# Supplementary Note: Side-Chain Substitutions in a Nanobody Facing a DUF5615 Domain-Containing Protein

## The site and the starting binder

The target is a DUF5615 domain-containing protein from Bacteroidota, and the binder is a nanobody. No laboratory binding measurements enter this note; structures and outcomes alike are computed predictions.

Target sequence: MKILLDENLPVKLKFNLTEFDTYTVRDMSWNSYKNGALLKAAVENEFICFITSDKNIQFQHKLSELNLSFIILNIKLLKWEYIEPLVEKLKETIKTAEIGKIYSIHN

Starting nanobody sequence: QVQLVESGGGLVQAGGSLRLSCAASGFTFPIDFGAWYRQAPGKEREWVAAILFDGGLTKYADSVKGRFTISRDNAKNTVYLQMNSLKPEDTAVYYCYVHSRSQYWGQGTQVTVSA

Here is the predicted structure of the unmutated complex.
């Protein structure tokens, strides 16, 4: 399962997802891409899931047309201590996520 | 210039042991974590083990737990994989992986386990 992690997510999250084929935006050299270009590049490079803490992505009405699932980490701060409690639920969600759907993960 | 130099692969009889090394050089940023992956002929690459450089927390695939040990030497920027009780199904090309701001891959080292 080829997974794309949004920029600025902590490196410990990538470490905890090594069992998946996980790349960051920086790994792909896409760190200067705006959201539309980023998501188009993800689909073109066979990613199936995009993980972000950017809650605004859920308001883009073209997401259902993309061959991606979307997982939003609903966290107070972009820090490992807020993400760590969500890791097991995140792994379960990755395994069951459907293309074109948006999932929100909460504490 | 970033370089990953893998060593320690080879041919070994089932039940035997090998120790893989991956020396990393040319990094500007500290290594965050290291990992080993493997790819058997006709199969997709699979994750084997990972180690966090700060604190040394380790993770293993179920297929190697209890037989393989990942370790690191922070001073040498080196990742190791001690492989014990080897089985023919462990035969694969083993790839070193290092994360340091970006991801880096070694060229792979062949491990062949004969019956």
């Amino acid at each position: 399962m080829k997974i794309l992690l949004d920029e600025n997510l902590p490196v410990k999250l990538k470490f905890n997802l090594t069992e998946f084929d996980t790349y960051t935006v920086r790994d792909m050299s896409w760190n200067s891409y705006k959201n539309g270009a980023l998501l188009k590049a993800a689909v073109e490079n066979e990613f199936i899931c995009f993980i972000t803490s950017d809650k605004n992505i859920q308001f883009q009405h073209k997401l259902s047309e993309l061959n991606l699932s979307f997982i939003i980490l609903n966290i107070k701060l972009l820090k490992w201590e807020y993400i760590e409690p969500l890791v097991e639920k995140l792994k379960e969600t990755i395994k069951t996520a459907e293309i074109g759907k948006i999932y929100s993960i909460h504490n | 210039q970033v370089q990953l130099v893998e060593s320690g692969g080879g041919l070994v009889q089932a039940g035997g042991s090998l120790r893989l090394s991956c020396a990393a050089s040319g990094f500007t940023f500290p290594i965050d974590f290291g990992a080993w992956y493997r790819q058997a002929p006709g199969k997709e690459r699979e994750w084997v083990a990972a180690i966090l450089f700060d604190g040394g927390l380790t993770k293993y695939a179920d297929s190697v737990k209890g037989r393989f040990t990942i370790s690191r030497d922070n001073a040498k920027n080196t990742v190791y994989l001690q492989m014990n009780s080897l089985k023919p199904e462990d035969t694969a090309v083993y790839y070193c992986y290092v994360h340091s701001r970006s991801q880096y891959w070694g060229q792979g080292t062949q491990v062949t386990v004969s019956a």

Both chains are numbered sequentially from their first residue. The site poses a mixed chemical problem. On the target, Val11 and Phe15 offer a greasy helical surface, but Lys12, Lys14, Arg26 and Lys91 surround it with positive charge, while Glu19 and Asp27 add isolated negative charges. A binder must cover the hydrophobic part without leaving the polar groups unanswered.

In the starting model, Phe33 of CDR1 and Ala50, Leu52 and Leu57 of CDR2 gather around the target's Phe15. Lys59 of CDR2 hydrogen-bonds to the backbone of the target's Phe15 and Asn16 and forms a salt bridge with its Glu19. In CDR3, His99 lies against the target's Val11 and Lys14, Arg101 lies against its Arg26, and Gln103 hydrogen-bonds to its Lys14 and, through its own backbone, to its Asp27. Each step below is compared with the template, meaning the best design so far.

## Positions 52, 99 and 50: CDR2 and CDR3 over the helix

Step 1 is leucine 52 to valine, in CDR2. Affinity of the binder for the target following this substitution, with the template as reference, is predicted to decrease. Both side chains rest on the target's Phe15, so the contact survives; the smaller valine probably covers less of the ring. The template stays unchanged.

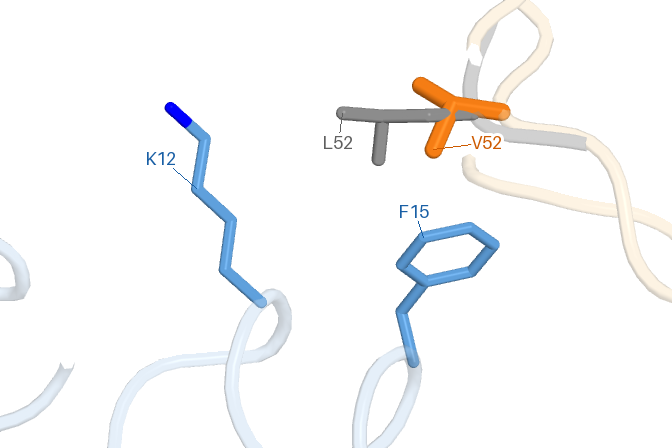
Leucine 52 to valine beside the target's Lys12 and Phe15, with the old side chain gray, the new one orange and target residues blue. Throughout, dashed lines are the polar contacts of just the one model drawn; a bond that most other predictions lack is treated as absent in the text.

Step 2, histidine 99 to phenylalanine in CDR3, leaves the nanobody a stronger binder, by prediction. Position 99 touches the target's Val11 and Lys14 before and after, while Gln103 loses its hydrogen bond to the target's Lys14. A plausible reason for the gain is that phenylalanine is more hydrophobic than histidine and better suited to Val11. The template now carries Phe99.

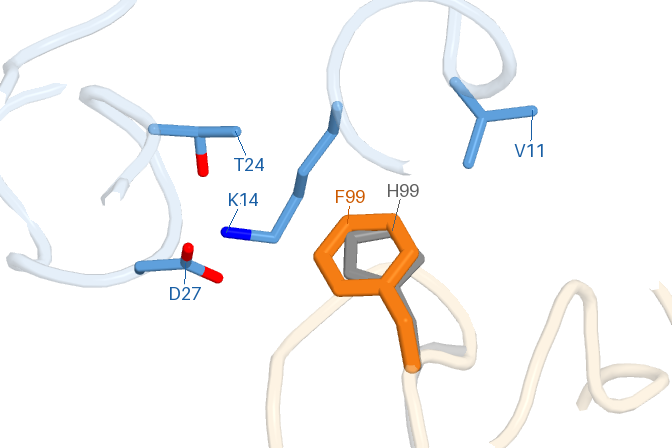
Histidine 99 to phenylalanine, shown with the target's Val11, Lys14, Thr24 and Asp27.

Step 3 is phenylalanine 99 to tyrosine. Predicted affinity for this variant stays about the same. Tyr99 keeps the contacts with the target's Val11 and Lys14 and adds a hydrogen bond to its Asp27. Against that, Arg101 loses its packing on the target's Arg26, and the backbone of Gln103 loses its hydrogen bond to Asp27. These gains and losses may offset each other. Phe99 remains in the template.

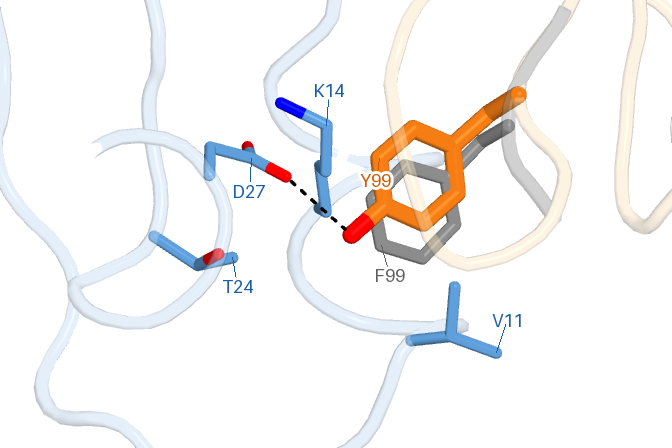
Phenylalanine 99 to tyrosine, shown with the target's Val11, Lys14, Thr24 and Asp27.

Step 4 combines alanine 50 to isoleucine, in CDR2, with phenylalanine 99 to asparagine. Together they seem to hurt binding badly, according to the prediction. In the template, Ala50 sits on the target's Phe15 and Thr18, and Phe99 on its Val11 and Lys14. The model finds no reliable placement for the variant, so its new contacts cannot be read. Added bulk at 50 and a lost aromatic ring at 99 are both possible causes, and the pair does not separate them. The template is retained.

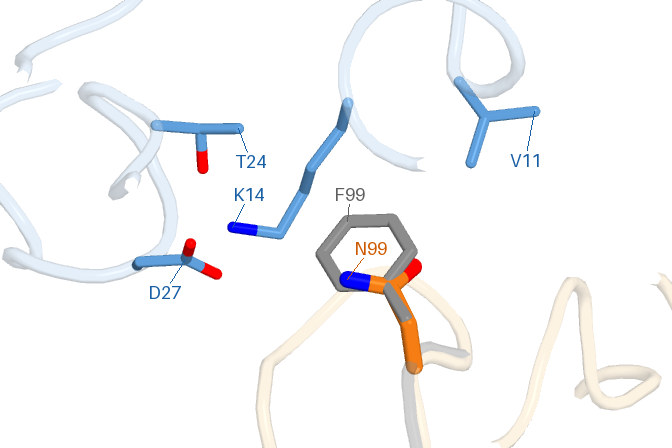
Phenylalanine 99 to asparagine, laid onto the earlier design's pose, with the target's Val11, Lys14, Thr24 and Asp27.

## Positions 57, 33, 32 and 50: around the target's Phe15

Step 5 is leucine 57 to lysine, in CDR2. Affinity of the binder for the target following this change, with the template as reference, is predicted to hold about level. Lys57 still rests on the target's Phe15, as Leu57 does, perhaps because lysine also has a long hydrocarbon portion. Leu57 stays in the template.

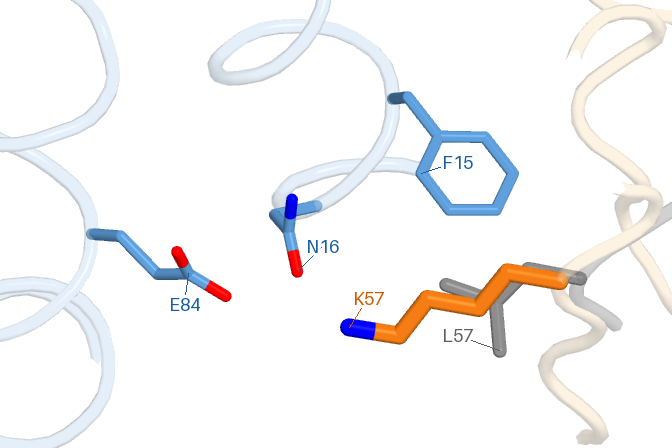
Leucine 57 to lysine, shown with the target's Phe15, Asn16 and Glu84.

Step 6, leucine 57 to glycine, leaves the nanobody about as good a binder as before, by prediction. Gly57 has only a marginal contact with the target's Phe15, but Asp54 of the binder gains a salt bridge with the target's Lys12, which may compensate. The template again keeps Leu57.

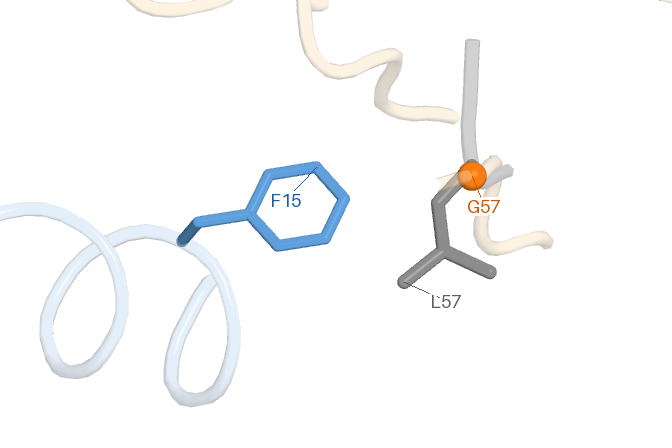
Leucine 57 to glycine, shown with the target's Phe15.

Step 7 is phenylalanine 33 to leucine, in CDR1. Predicted affinity for this variant goes down sharply. Phe33 touches four target residues in the template: Val11, Lys14, Phe15 and Thr18. The variant has no dependable modelled pose in which to trace replacements. Leucine is hydrophobic too, so the missing aromatic ring is a likely contributor. Phe33 stays.

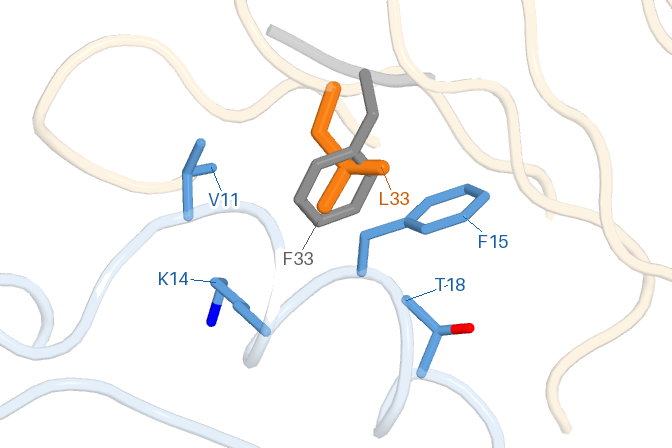
Phenylalanine 33 to leucine, shown with the target's Val11, Lys14, Phe15 and Thr18.

Step 8 pairs aspartate 32 to methionine, in CDR1, with alanine 50 to tryptophan, in CDR2. The pair seems strongly detrimental to binding in the prediction. Asp32 originally rests on the target's Val11, and Ala50 on its Phe15 and Thr18; the variant's own arrangement is too uncertain to interpret. Tryptophan's much greater size is one possible problem, though the methionine may contribute. Neither change enters the template.

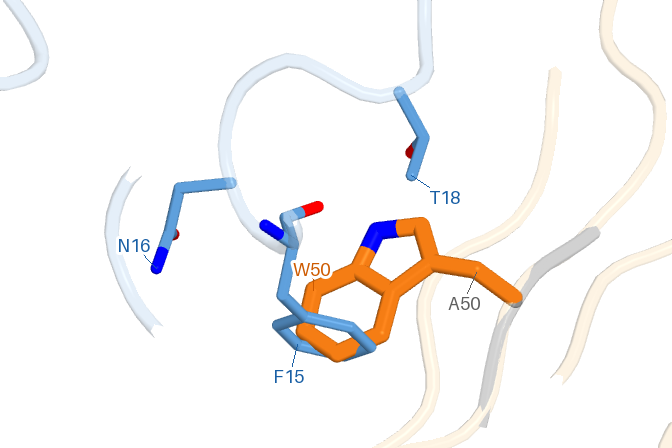
Alanine 50 to tryptophan, laid onto the earlier design's pose, with the target's Phe15, Asn16 and Thr18.

## Positions 59, 50 and 29: charge, space and the periphery

Step 9 is lysine 59 to methionine, in CDR2. Affinity of the binder for the target following this substitution, with the template as reference, is predicted to fall greatly. Lys59 hydrogen-bonds to the backbone of the target's Phe15 and Asn16 and to its Thr18, and pairs with its Glu19, despite lying near the like-charged Lys91. The variant yields no trustworthy pose, but methionine has no charge with which to answer Glu19. Lys59 is retained.

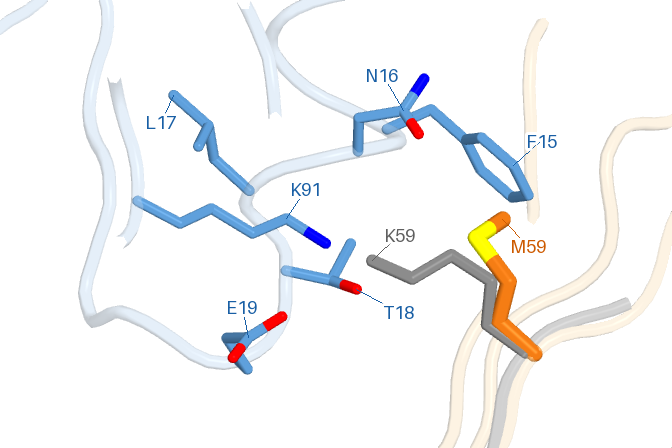
Lysine 59 to methionine, laid onto the earlier design's pose, with the target's Phe15, Asn16, Leu17, Thr18, Glu19 and Lys91.

Step 10, alanine 50 to tyrosine, leaves the nanobody a far weaker binder, by prediction. Ala50 makes small contacts with the target's Phe15 and Thr18, whereas the placement of Tyr50 is unresolved. The likely difficulty is bulk. The template keeps Ala50.

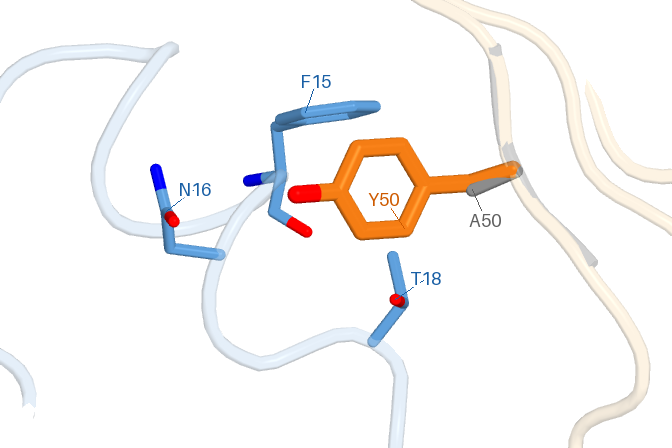
Alanine 50 to tyrosine, laid onto the earlier design's pose, with the target's Phe15, Asn16 and Thr18.

Step 11 is alanine 50 to leucine. Predicted affinity for this variant goes down by a large margin. The same contacts with the target's Phe15 and Thr18 are at stake, and again no credible pose emerges. Leucine is hydrophobic but larger than alanine, so size again seems the simplest explanation. Ala50 stays.

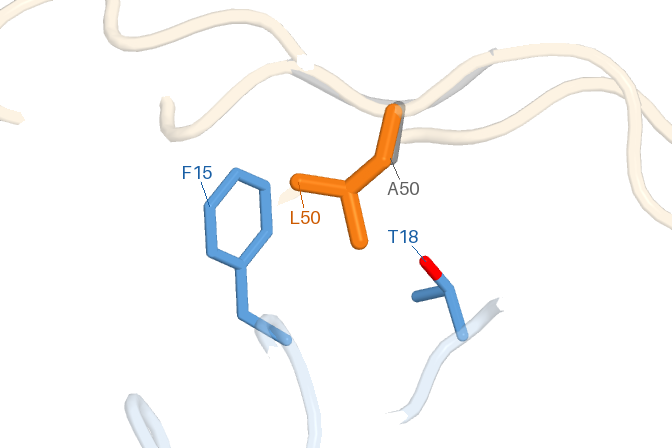
Alanine 50 to leucine, laid onto the earlier design's pose, with the target's Phe15 and Thr18.

Step 12 is phenylalanine 29 to tyrosine, in CDR1. It seems not to matter for binding, as far as the prediction shows. Neither side chain makes a lasting contact with the target, which fits the flat outcome. Phe29 remains.

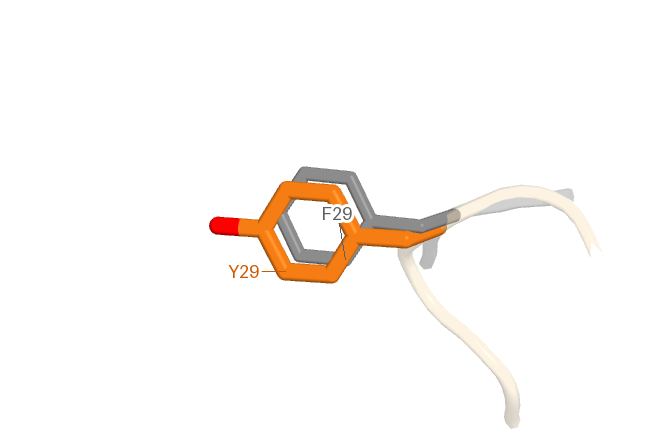
Phenylalanine 29 to tyrosine, with no target residue close enough to be drawn.

## Positions 58, 102 and 59: the CDR3 tip and the CDR2 edge

Step 13 joins threonine 58 to alanine, in CDR2, with serine 102 to isoleucine, in CDR3. Affinity of the binder for the target following the pair, with the template as reference, is predicted to increase greatly. Position 58 has no steady target contact before or after. Ser102 only grazes the target's Arg26 and Asp27, while Ile102 lies firmly against both, and Gln103 regains a hydrogen bond to the target's Lys14. Leu57 loses its contact with the target's Phe15, and Lys59 its salt bridge with Glu19. The larger surface of isoleucine may help, but the two changes are not tested apart. Both enter the template.

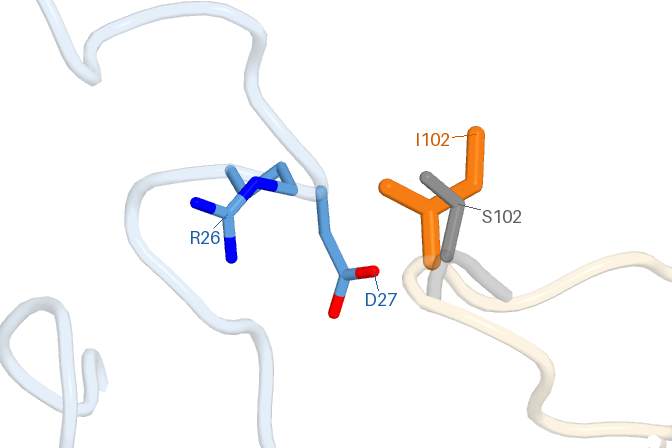
Serine 102 to isoleucine, shown with the target's Arg26 and Asp27.

Step 14, lysine 59 to arginine, leaves the nanobody a stronger binder, by prediction. Both side chains hydrogen-bond to the backbone of the target's Phe15 and to its Thr18, and both lie near its Lys91. Arg59 adds packing on the target's Asn16 and a salt bridge with its Glu19, a charge pairing that plausibly contributes to the gain. Arg59 joins the template.

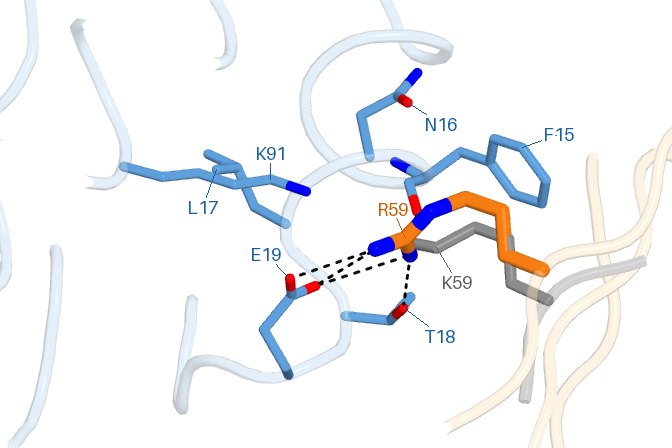
Lysine 59 to arginine, shown with the target's Phe15, Asn16, Leu17, Thr18, Glu19 and Lys91.

## Positions 52, 97, 99, 50, 59, 101 and 103: across the interface

Step 15 combines leucine 52 to alanine with tyrosine 97 to threonine, in CDR3. Predicted affinity for the double variant goes down. Ala52 still touches the target's Phe15, but the slight contact of Tyr97 with its Lys14 disappears. Phe99 also loses the target's Thr24, and Gln103 shifts its packing from the target's Asp27 to its Lys14. Smaller side chains may cover less surface, though the share of each change is unknown. The template is unaltered.

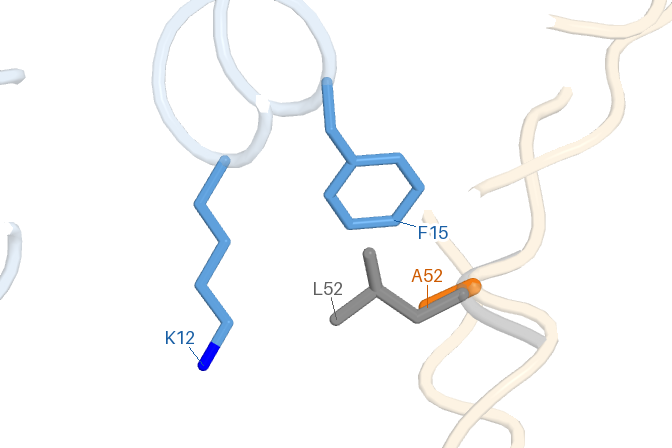
Leucine 52 to alanine, shown with the target's Lys12 and Phe15.

Step 16 pairs leucine 52 to phenylalanine with phenylalanine 99 to valine. The combination seems to hurt binding severely, on the predicted evidence. Leu52 normally covers the target's Phe15, and Phe99 its Val11, Lys14 and Thr24; the variant has no pose firm enough to compare. Loss of the ring at 99 is a possible factor, but the change at 52 may matter as much. Both original residues stay.

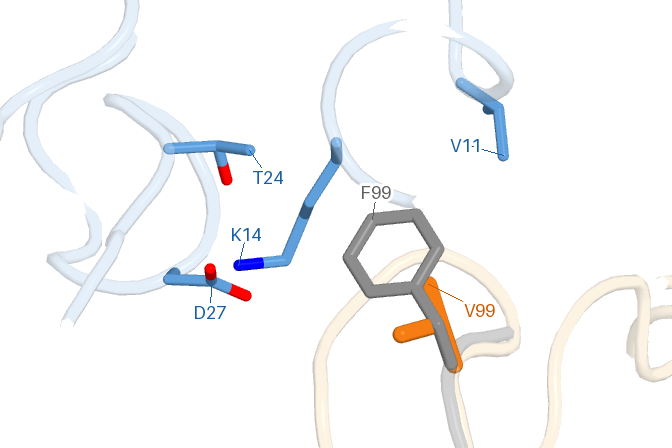
Phenylalanine 99 to valine, laid onto the earlier design's pose, with the target's Val11, Lys14, Thr24 and Asp27.

Step 17 joins alanine 50 to valine with leucine 52 to asparagine. Affinity of the binder for the target following both, with the template as reference, is predicted to decrease. Val50 touches the target's Phe15 and gains its Thr18, and Asn52 still reaches Phe15. Elsewhere, Arg59 loses packing on Phe15, and Phe99 loses Thr24. Polar asparagine may suit the aromatic Phe15 less well than leucine, but the pair leaves this unproven. The template is kept.

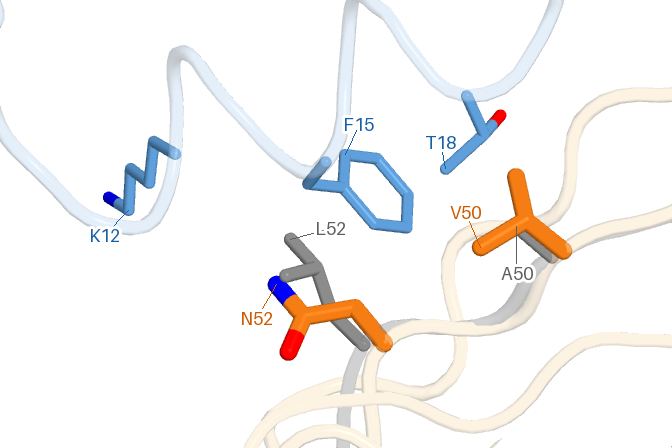
Alanine 50 to valine and leucine 52 to asparagine, shown with the target's Lys12, Phe15 and Thr18.

Step 18, arginine 59 to glycine, leaves the nanobody a much weaker binder, by prediction. Every contact of Arg59 goes: the hydrogen bonds to the target's Phe15 backbone and Thr18, the packing on Phe15 and Asn16, and the salt bridge with Glu19. Glycine has no side chain to replace them, a likely cause of the loss. Arg59 stays.

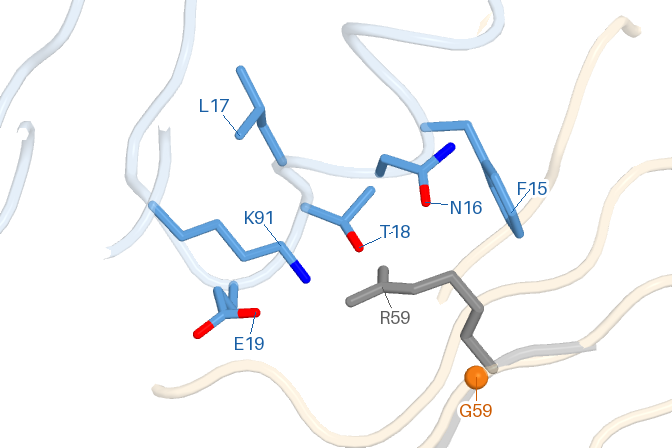
Arginine 59 to glycine, shown with the target's Phe15, Asn16, Leu17, Thr18, Glu19 and Lys91.

Step 19 combines arginine 101 to glycine with glutamine 103 to phenylalanine, both in CDR3. Predicted affinity for the double variant goes down steeply. Gly101 keeps only a faint contact with the target's Arg26 and Asp27. Phe103 packs on the target's Tyr23 and Asp27 and keeps the backbone hydrogen bond to Asp27, but the side-chain hydrogen bond to Lys14 is gone, as is Phe99's contact with Thr24. Losing a polar partner for Lys14 may matter, though the two changes cannot be weighed separately. The template stands.

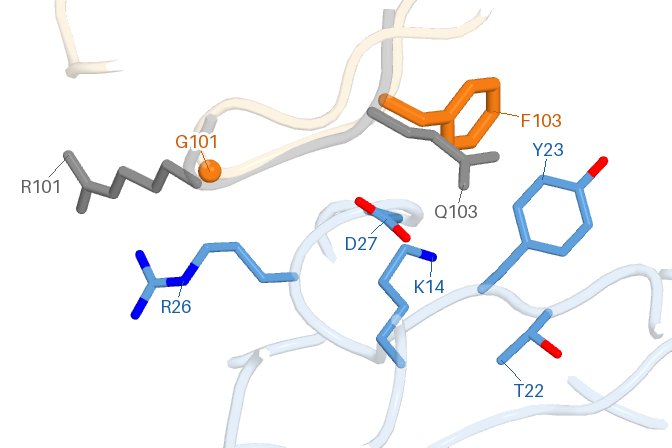
Glutamine 103 to phenylalanine and arginine 101 to glycine, shown with the target's Lys14, Thr22, Tyr23, Arg26 and Asp27.

## The final design

The best design overall is the template from step 14. It carries phenylalanine 99, alanine 58, isoleucine 102 and arginine 59, and is predicted to bind far better than the starting nanobody.

Final nanobody sequence: QVQLVESGGGLVQAGGSLRLSCAASGFTFPIDFGAWYRQAPGKEREWVAAILFDGGLARYADSVKGRFTISRDNAKNTVYLQMNSLKPEDTAVYYCYVFSRIQYWGQGTQVTVSA

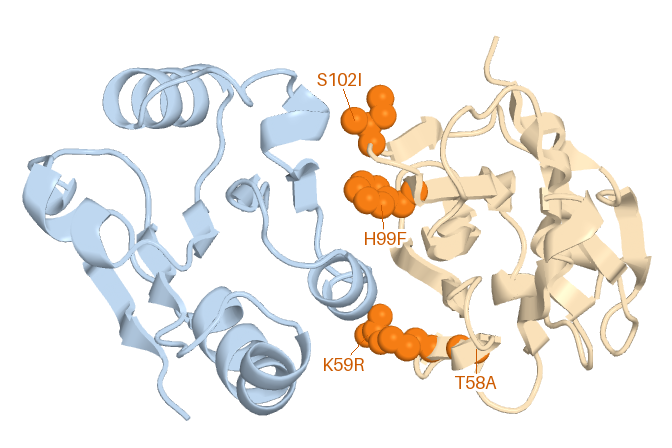
The whole final complex, with the target pale blue, the binder pale orange and the side chains that differ from the start as orange spheres.

## What this target wants from a binder

The predictions favor an aromatic, hydrophobic center flanked by well-placed polar groups. Phenylalanine at 33 spans the target's Val11, Lys14, Phe15 and Thr18, and leucine is a poor substitute. At 99, phenylalanine is favored over histidine and tyrosine does about equally well; asparagine and valine appear only in losing pairs, so the case against them is suggestive.

Position 50 favors alanine. Leucine and tyrosine fail there on their own, and the isoleucine, tryptophan and valine pairs also lose, so larger side chains are best avoided. Position 52 favors leucine over valine; alanine, asparagine and phenylalanine fare badly too, but only alongside other changes.

Position 59 needs a long, positively charged side chain that can reach the target's Glu19 and Thr18. Arginine is favored over lysine, while methionine and glycine are to be avoided. Isoleucine at 102 is promising against the target's Arg26 and Asp27, although its benefit is not separated from that of alanine 58. Keeping Arg101 and Gln103 is the cautious choice, since they are replaced only together. Positions 57 and 29 tolerate the changes tried, leaving room for adjustment there.